# Fitting a nanobody to a charged helical surface

A protein surface rich in lysine and arginine poses a chemical problem: its long, charged side chains are well solvated, so a binder must replace the water it displaces while also fitting any nonpolar surface between them. Such a site occurs on a stress-response A/B barrel domain-containing protein from Bacillota.

Target sequence: MIRHVVMWKFRPGTEAEQNRFFEGLRGLQGVIPQLLRCEVAVNVGKGNYDAVLVSDFASLQDLETYKNDPRHKAVSALCKSIREDRVAVDYEF

Starting nanobody (VHH): QVQLVESGGGVVQPGRSLRLSCAASGSTSDIEIMGWYRQAPGKQRELVASIVIAISYTNYADSVKGRFTISRDNSKNTMYLQMNSLKPEDTAVYYCYAIADAGGSPDSEGYEKYWGQGTQVTVSS

In silico complex, binder last:
Amino acid sequence: MIRHVVMWKFRPGTEAEQNRFFEGLRGLQGVIPQLLRCEVAVNVGKGNYDAVLVSDFASLQDLETYKNDPRHKAVSALCKSIREDRVAVDYEF
Amino acid sequence: QVQLVESGGGVVQPGRSLRLSCAASGSTSDIEIMGWYRQAPGKQRELVASIVIAISYTNYADSVKGRFTISRDNSKNTMYLQMNSLKPEDTAVYYCYAIADAGGSPDSEGYEKYWGQGTQVTVSS
Repeated sequence: MIRHVVMWKFRPGTEAEQNRFFEGLRGLQGVIPQLLRCEVAVNVGKGNYDAVLVSDFASLQDLETYKNDPRHKAVSALCKSIREDRVAVDYEF
Repeated sequence: QVQLVESGGGVVQPGRSLRLSCAASGSTSDIEIMGWYRQAPGKQRELVASIVIAISYTNYADSVKGRFTISRDNSKNTMYLQMNSLKPEDTAVYYCYAIADAGGSPDSEGYEKYWGQGTQVTVSS
């Protein structure tokens, strides 16, 4: 299985858009079949990044299918409008 | 590739209105977001307004809410910024920007940012 981990840093003053984005991501679970698990959390510490996604897929191919789903693309576009940085790691487990 | 051309800037008195236009050309079907940034002399570029096209979601900087309106004409690939009740602090170079989907890269969100050359807006008495 593949775990897809993403962290973002957002433009200051975009908390409403951030929350809409997080709810959009959570709403894809049970809708996009390839998305087996979705956890979105806000950083409560004094770290560099503002939030994290942890998501699970059966394979890298399933991750790619999920990324290209129009429903995911619509949610991702909102993130693109407010994020300043994105890092990601995909690993096997 | 996407090219962006702004127009509609100028010099106006406080309280007056201007409408900026941004014409997009090239691979416009991949555009996901369009919007406006501005940069005043000696300041950093700041977001003014944006629209997430697929969901028609608009966002405005607090300083322009209620005065500025972003809109789009899909048939002409043109975005507009209606600027009402202009103030001296709105004086800046206004940049159109777009974010386009760059395709299905498996290891990153494939997207590209495009900027226009800017149009000057000056609000002075």

Residues are numbered sequentially along each chain, not by an antibody scheme. Nothing was measured in a laboratory: both the structures and the effects of mutations were computed. Each step mutated the best design so far and was compared with it.

## The loops around target residues A77 to R86

Step 1 introduced E109P and G110S in CDR3, and the design ranked worse. Binder E109 had formed salt bridges with target R83 and R86 and a hydrogen bond to S76, whereas binder G110 only grazed target K80. No reliable pose emerged for the variant. Proline can make none of those side-chain bonds, a plausible cost, although the serine may also have contributed.

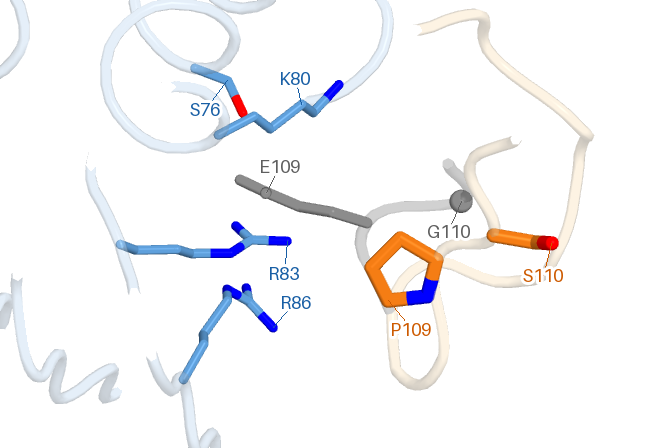
E109P and G110S near target S76, K80, R83 and R86, with old side chains gray, new ones orange and target residues blue. The close-ups each come from a single predicted structure, whose polar contacts are dashed; the description keeps to bonds found in a majority of the models.

Step 2 combined I33Y in CDR1 with V52M in CDR2, and predicted affinity decreased. Binder I33 had rested against target A77, K80 and S81, and binder V52 against target A77 and L78. The variant's placement was uncertain, but two larger side chains may have crowded the helix around target A77.

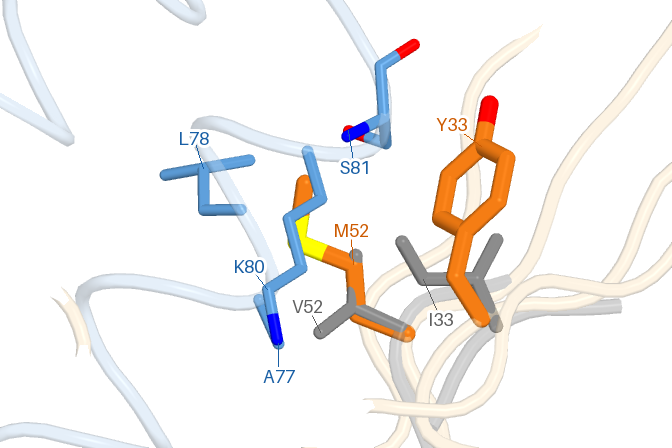
I33Y and V52M, laid onto the earlier pose, beside target A77, L78, K80 and S81.

Step 3 made V52I alone, and this variant was expected to be a weaker binder. Isoleucine keeps valine's branched, nonpolar character and adds one carbon. Even so, it could not be positioned with confidence, suggesting little spare room against target A77 and L78.

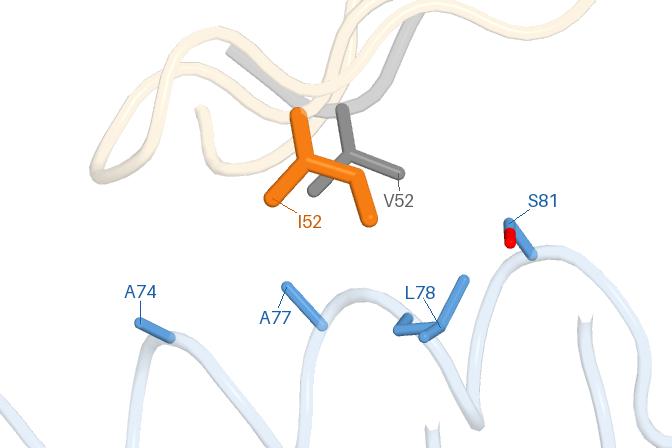
V52I beside target A74, A77, L78 and S81.

Step 4 paired I33F with Y111S in CDR3 and ranked worse. It put a rigid ring where binder I33 had met the target helix, and removed the ring of binder Y111 that had lain against target K80 and R83. With no dependable pose, crowding at one site could not be distinguished from lost packing at the other.

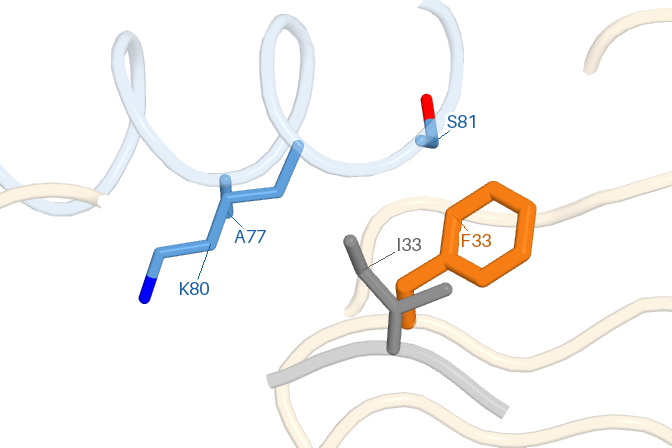
I33F beside target A77, K80 and S81.

Step 5, I33Y with E109Q, was predicted to destabilize the complex. Glutamine resembles glutamate in shape but cannot form salt bridges with target R83 and R86. The binding geometry was again unresolved, and either the lost charge or the bulky tyrosine could have been responsible. The starting nanobody remained the best design so far.

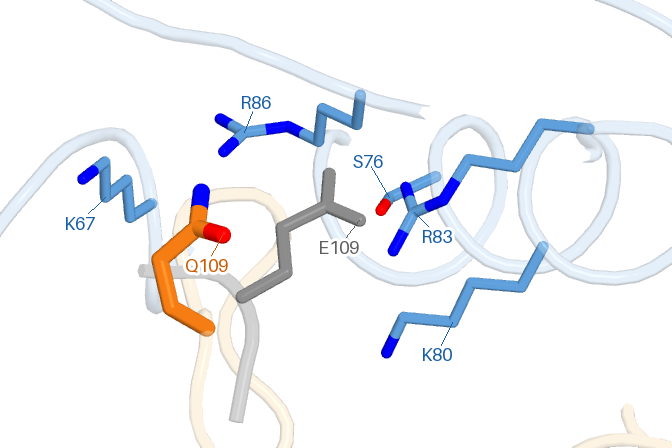
E109Q, laid onto the earlier pose, among target K67, S76, K80, R83 and R86.

## CDR2 and the surface from target R11 to L78

Step 6 made N59Q in CDR2, and predicted affinity increased. Binder N59 had hydrogen-bonded to target E17. Glutamine, one methylene longer, still lay against E17 but bonded to target R11 and S81, probably thanks to its extra reach. Binder Y57 took up a hydrogen bond to target E17 and binder I55 met target L78, while binder I33 lost target A77 and binder I99 lost target K80. N59Q was carried forward.

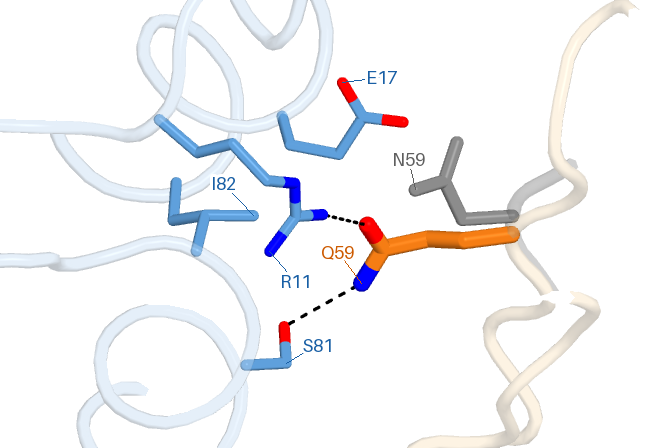
N59Q among target R11, E17, S81 and I82.

Step 7 introduced V52F with D107E in CDR3 and ranked far worse, yielding no trustworthy pose. Binder D107 had made no persistent contact with the target. Suspicion therefore fell mainly on the phenyl ring, which was much larger than the valine that had fitted against target A77 and L78.

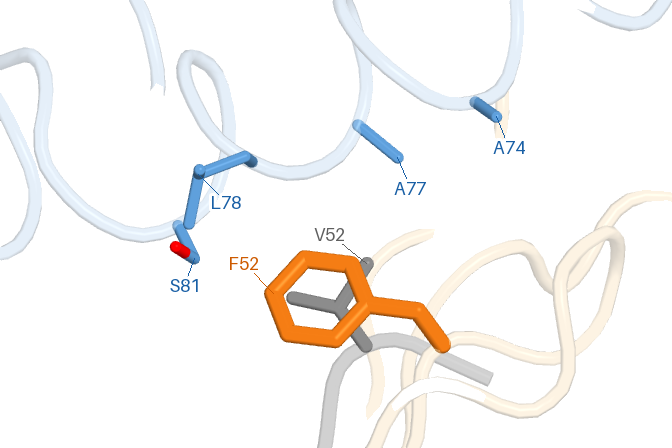
V52F beside target A74, A77, L78 and S81.

Step 8, Q59M with D107Q, left predicted affinity essentially unchanged. Methionine gave up the hydrogen bonds to target R11 and S81 but lay against E17 and I82, while binder Q107 reached target D90. Nonpolar packing may have replaced hydrogen bonding at binder position 59, though the second mutation could have masked a loss. Neither was kept.

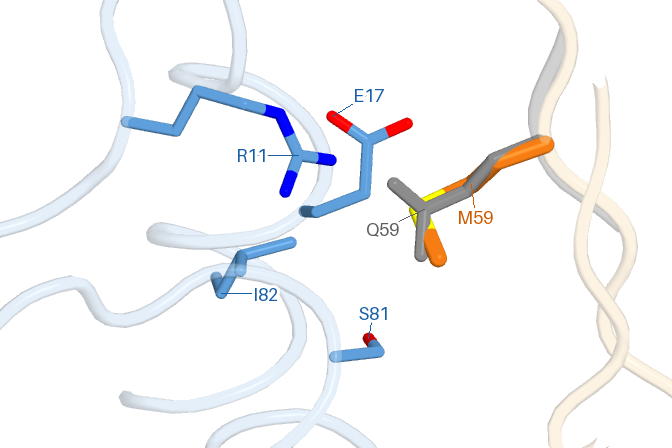
Q59M among target R11, E17, S81 and I82.

In step 9, V52D and the CDR3 mutation S108Y gave a design expected to be a much weaker binder. Its pose was undetermined. Aspartate would be costly to bury against nonpolar target A77 and L78, and tyrosine may have been too large where binder S108 had touched target K67.

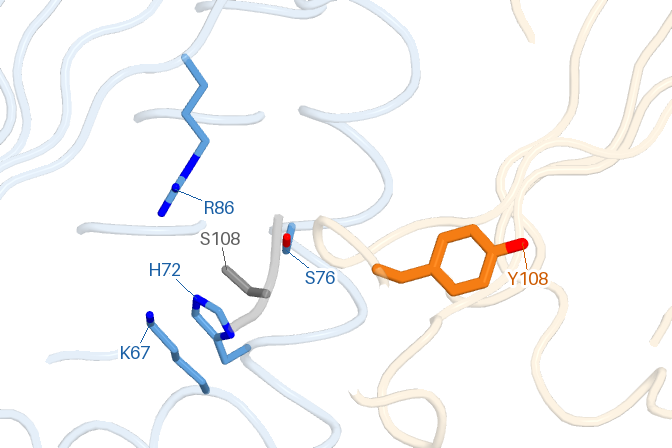
S108Y, laid onto the earlier pose, near target K67, H72, S76 and R86.

Step 10 combined I55L in CDR2 with D101E in CDR3, and the nanobody was predicted to bind more tightly. Leucine, branching farther from the backbone, kept the contact with target L78 and added A74. Glutamate preserved the salt bridge to target K73 with a longer arm, and binder E109 regained a hydrogen bond to target S76. Broader nonpolar packing may have helped, but the effects were not separated. Both mutations were retained.

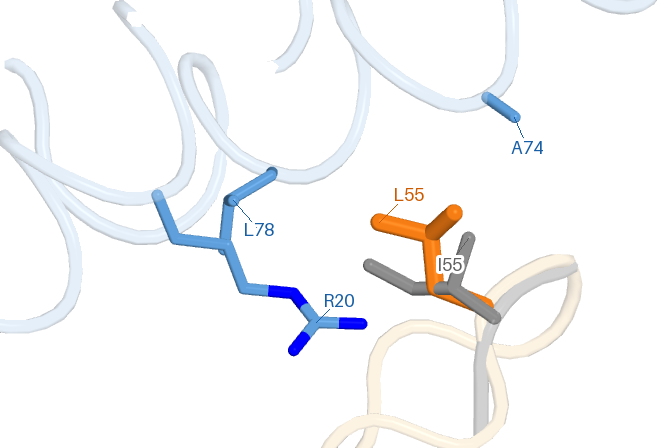
I55L beside target R20, A74 and L78.

Step 11 made Y57W and Y111K, and predicted affinity fell sharply. Binder Y57 had spanned target E17, R20 and L78 and hydrogen-bonded to E17; tryptophan is larger and lacks that hydroxyl. Lysine placed a positive charge where binder Y111 had covered target K80. Either could explain the absence of a credible pose.

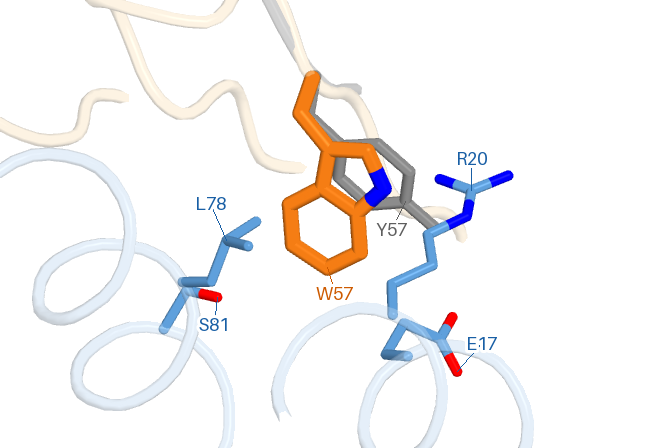
Y57W beside target E17, R20, L78 and S81.

Step 12, Q59E with P106R in CDR3, ranked worse. Binder E59 turned the hydrogen bond with target R11 into a salt bridge, but sat close to the like charge of target E17. Binder R106, like the proline before it, only brushed the target. Repulsion from E17 may have outweighed the new ion pair, and the step 10 design stood.

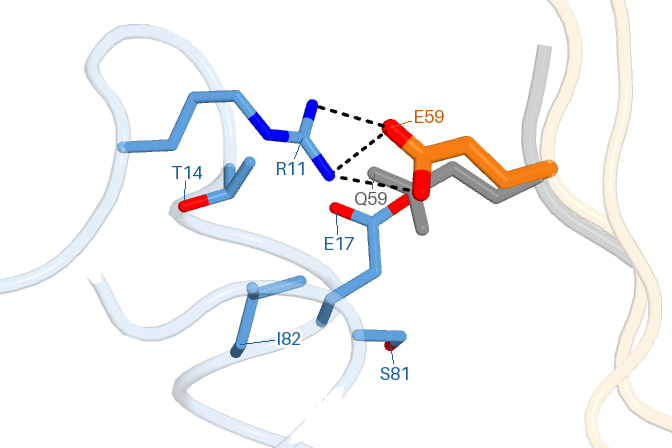
Q59E among target R11, T14, E17, S81 and I82.

## CDR3, CDR1 and the target's lysines

Step 13 introduced I33V and S108P, which together were predicted to stabilize the complex. Valine kept target S81 and exchanged K80 for A77, while binder I99 recovered its contact with target K80. Proline gave up serine's hydrogen bond to the backbone of target K67, but packed against K67, N68 and K73 and retained a backbone hydrogen bond to K80. Its ring may also have stiffened the loop. Both mutations joined the best design so far.

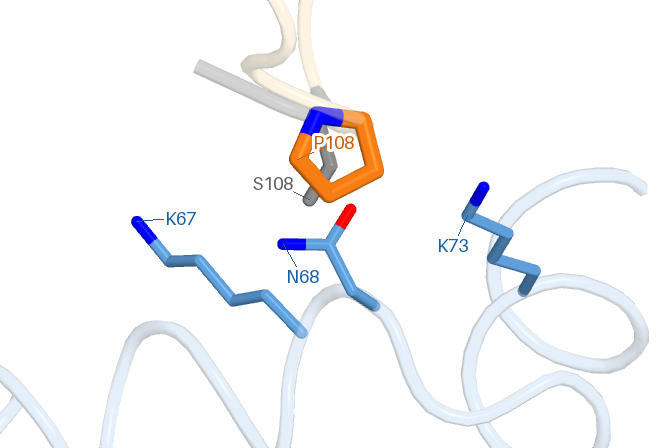
S108P against target K67, N68 and K73.

Step 14 made E109D and G110E, and the result was expected to be a stronger binder. The shorter aspartate traded the salt bridge with target R83 for one with K67, keeping its bridge to R86, its hydrogen bond to S76 and its backbone hydrogen bond to R83. Binder D107 also paired with target K67. Binder E110 scarcely reached target K80, although its charge may have suited the basic surroundings. Both mutations were kept.

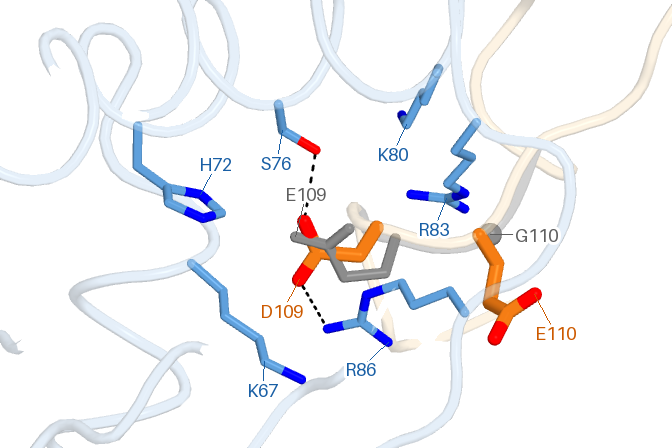
E109D and G110E near target K67, H72, S76, K80, R83 and R86.

Step 15 made P108N alone, and predicted affinity decreased. Asparagine added hydrogen bonds to target H72 and the backbone of K67, but lost the packing against N68 and K73, and binder D109 lost its bond to target S76. Proline's shape and rigidity were apparently worth more here than extra polar groups.

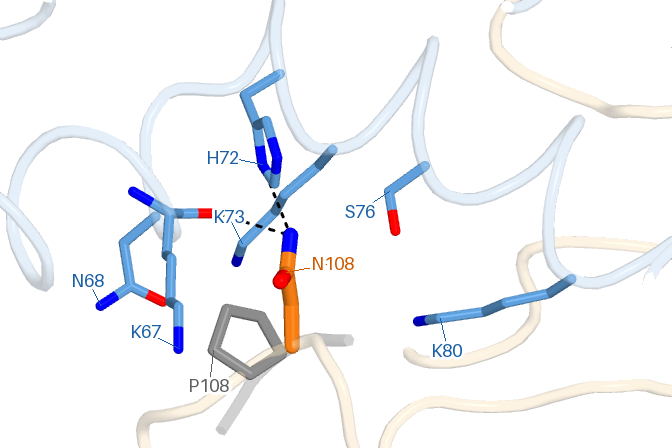
P108N among target K67, N68, H72, K73, S76 and K80.

Step 16 restored two starting residues through Q59N and P108S, and ranked far worse. Binder N59 made only glancing contact with target R11 and E17, and binder Y57 lost its hydrogen bond to E17. Serine bonded to the backbone of target K67 again but no longer touched N68. The result agreed with the apparent value of reach at binder position 59 and proline at 108.

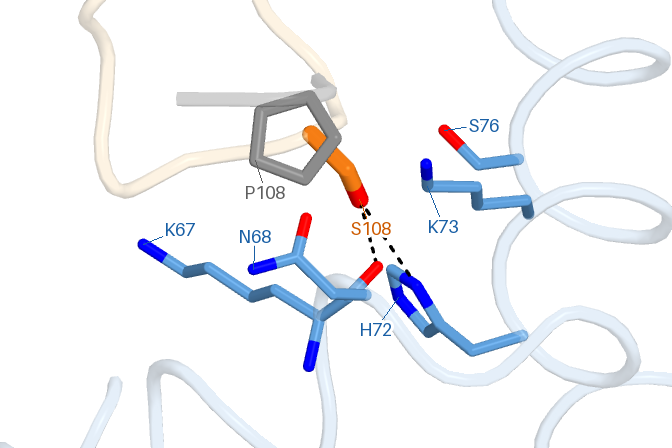
P108S near target K67, N68, H72, K73 and S76.

Step 17, E110D, ranked about the same and was not adopted. Both acids lay at the fringe of target K80, so side-chain length seemed to matter little there.

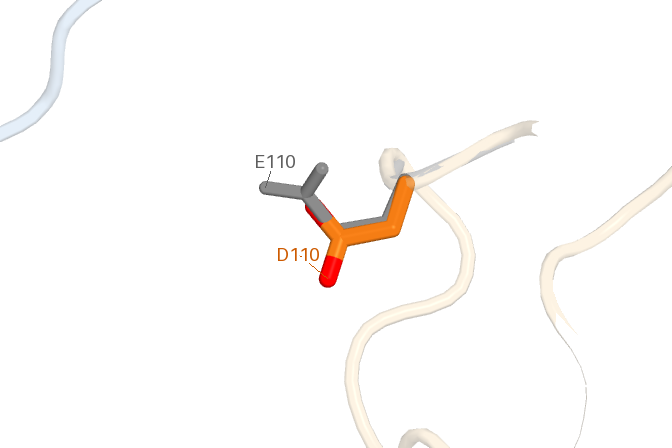
E110D, with no target residue close enough to be drawn.

With E32R in CDR1 and I99T in CDR3, the step 18 design was predicted to bind much more weakly. Binder E32 had packed against target A77 and K80 and formed a salt bridge with K80; arginine reversed the charge and barely reached A77. The smaller, more polar threonine also withdrew from target K80, so that lysine lost both an ionic and a nonpolar partner.

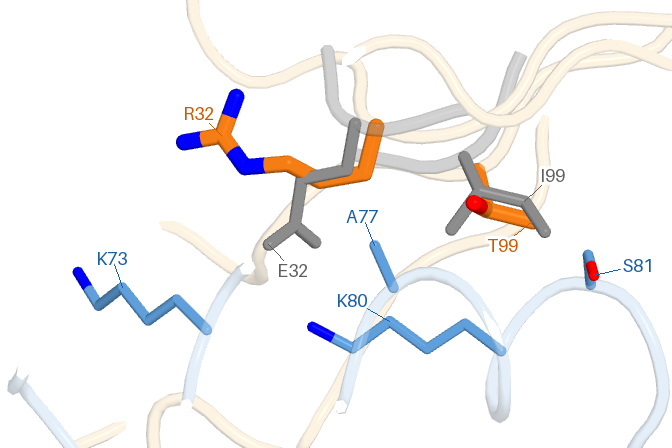
E32R and I99T near target K73, A77, K80 and S81.

Step 19 combined I99T with E110L, and predicted affinity dropped steeply. Threonine made no lasting target contact, and binder V33 lost target A77. Leucine remained as peripheral as glutamate but removed a negative charge. I99T was common to this step and the previous one, which implicated it without isolating its effect.

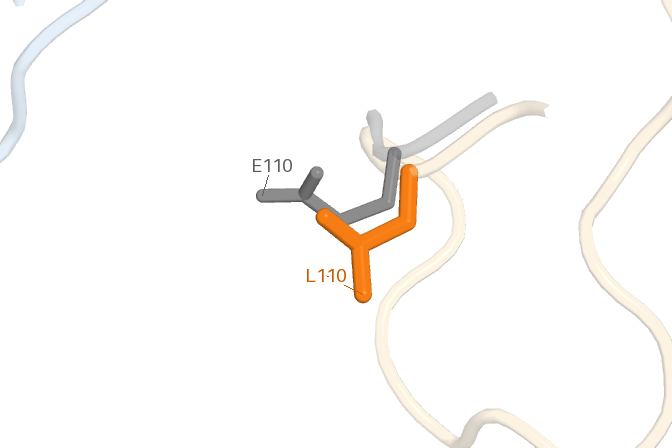
E110L, with no target residue close enough to be drawn.

## What the target wants from a binder

The best design overall came from step 14 and carried I33V, I55L, N59Q, D101E, S108P, E109D and G110E. It ranked far better than the starting nanobody, and its interface was modelled with confidence.

Final nanobody: QVQLVESGGGVVQPGRSLRLSCAASGSTSDIEVMGWYRQAPGKQRELVASIVIALSYTQYADSVKGRFTISRDNSKNTMYLQMNSLKPEDTAVYYCYAIAEAGGSPDPDEYEKYWGQGTQVTVSS

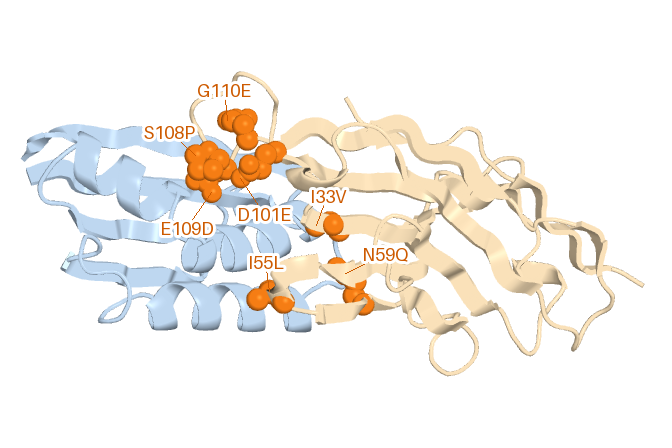
The final complex, with the target pale blue, the binder pale orange and side chains that differ from the start as orange spheres.

The predictions favored compact aliphatic side chains over target A74, A77 and L78, with valine at binder positions 33 and 52 and leucine at 55. Around this patch they favored acids facing the target's basic residues: binder E32 with target K80, E101 with K73, D107 with K67, and D109 with K67 and R86. Binder P108, I99 and Y111 supplied packing against the lysines, while Y57 and a long, neutral residue at 59 suited the edge at target R11 and E17.

The predictions disfavored even slight enlargement at binder position 52 and asparagine in place of P108. On the less direct evidence of paired mutations, they also argued against aromatic rings at 33, charge at 52, an acid beside target E17, positive charges facing target K80, and losing either the acid at 109 or the isoleucine at 99.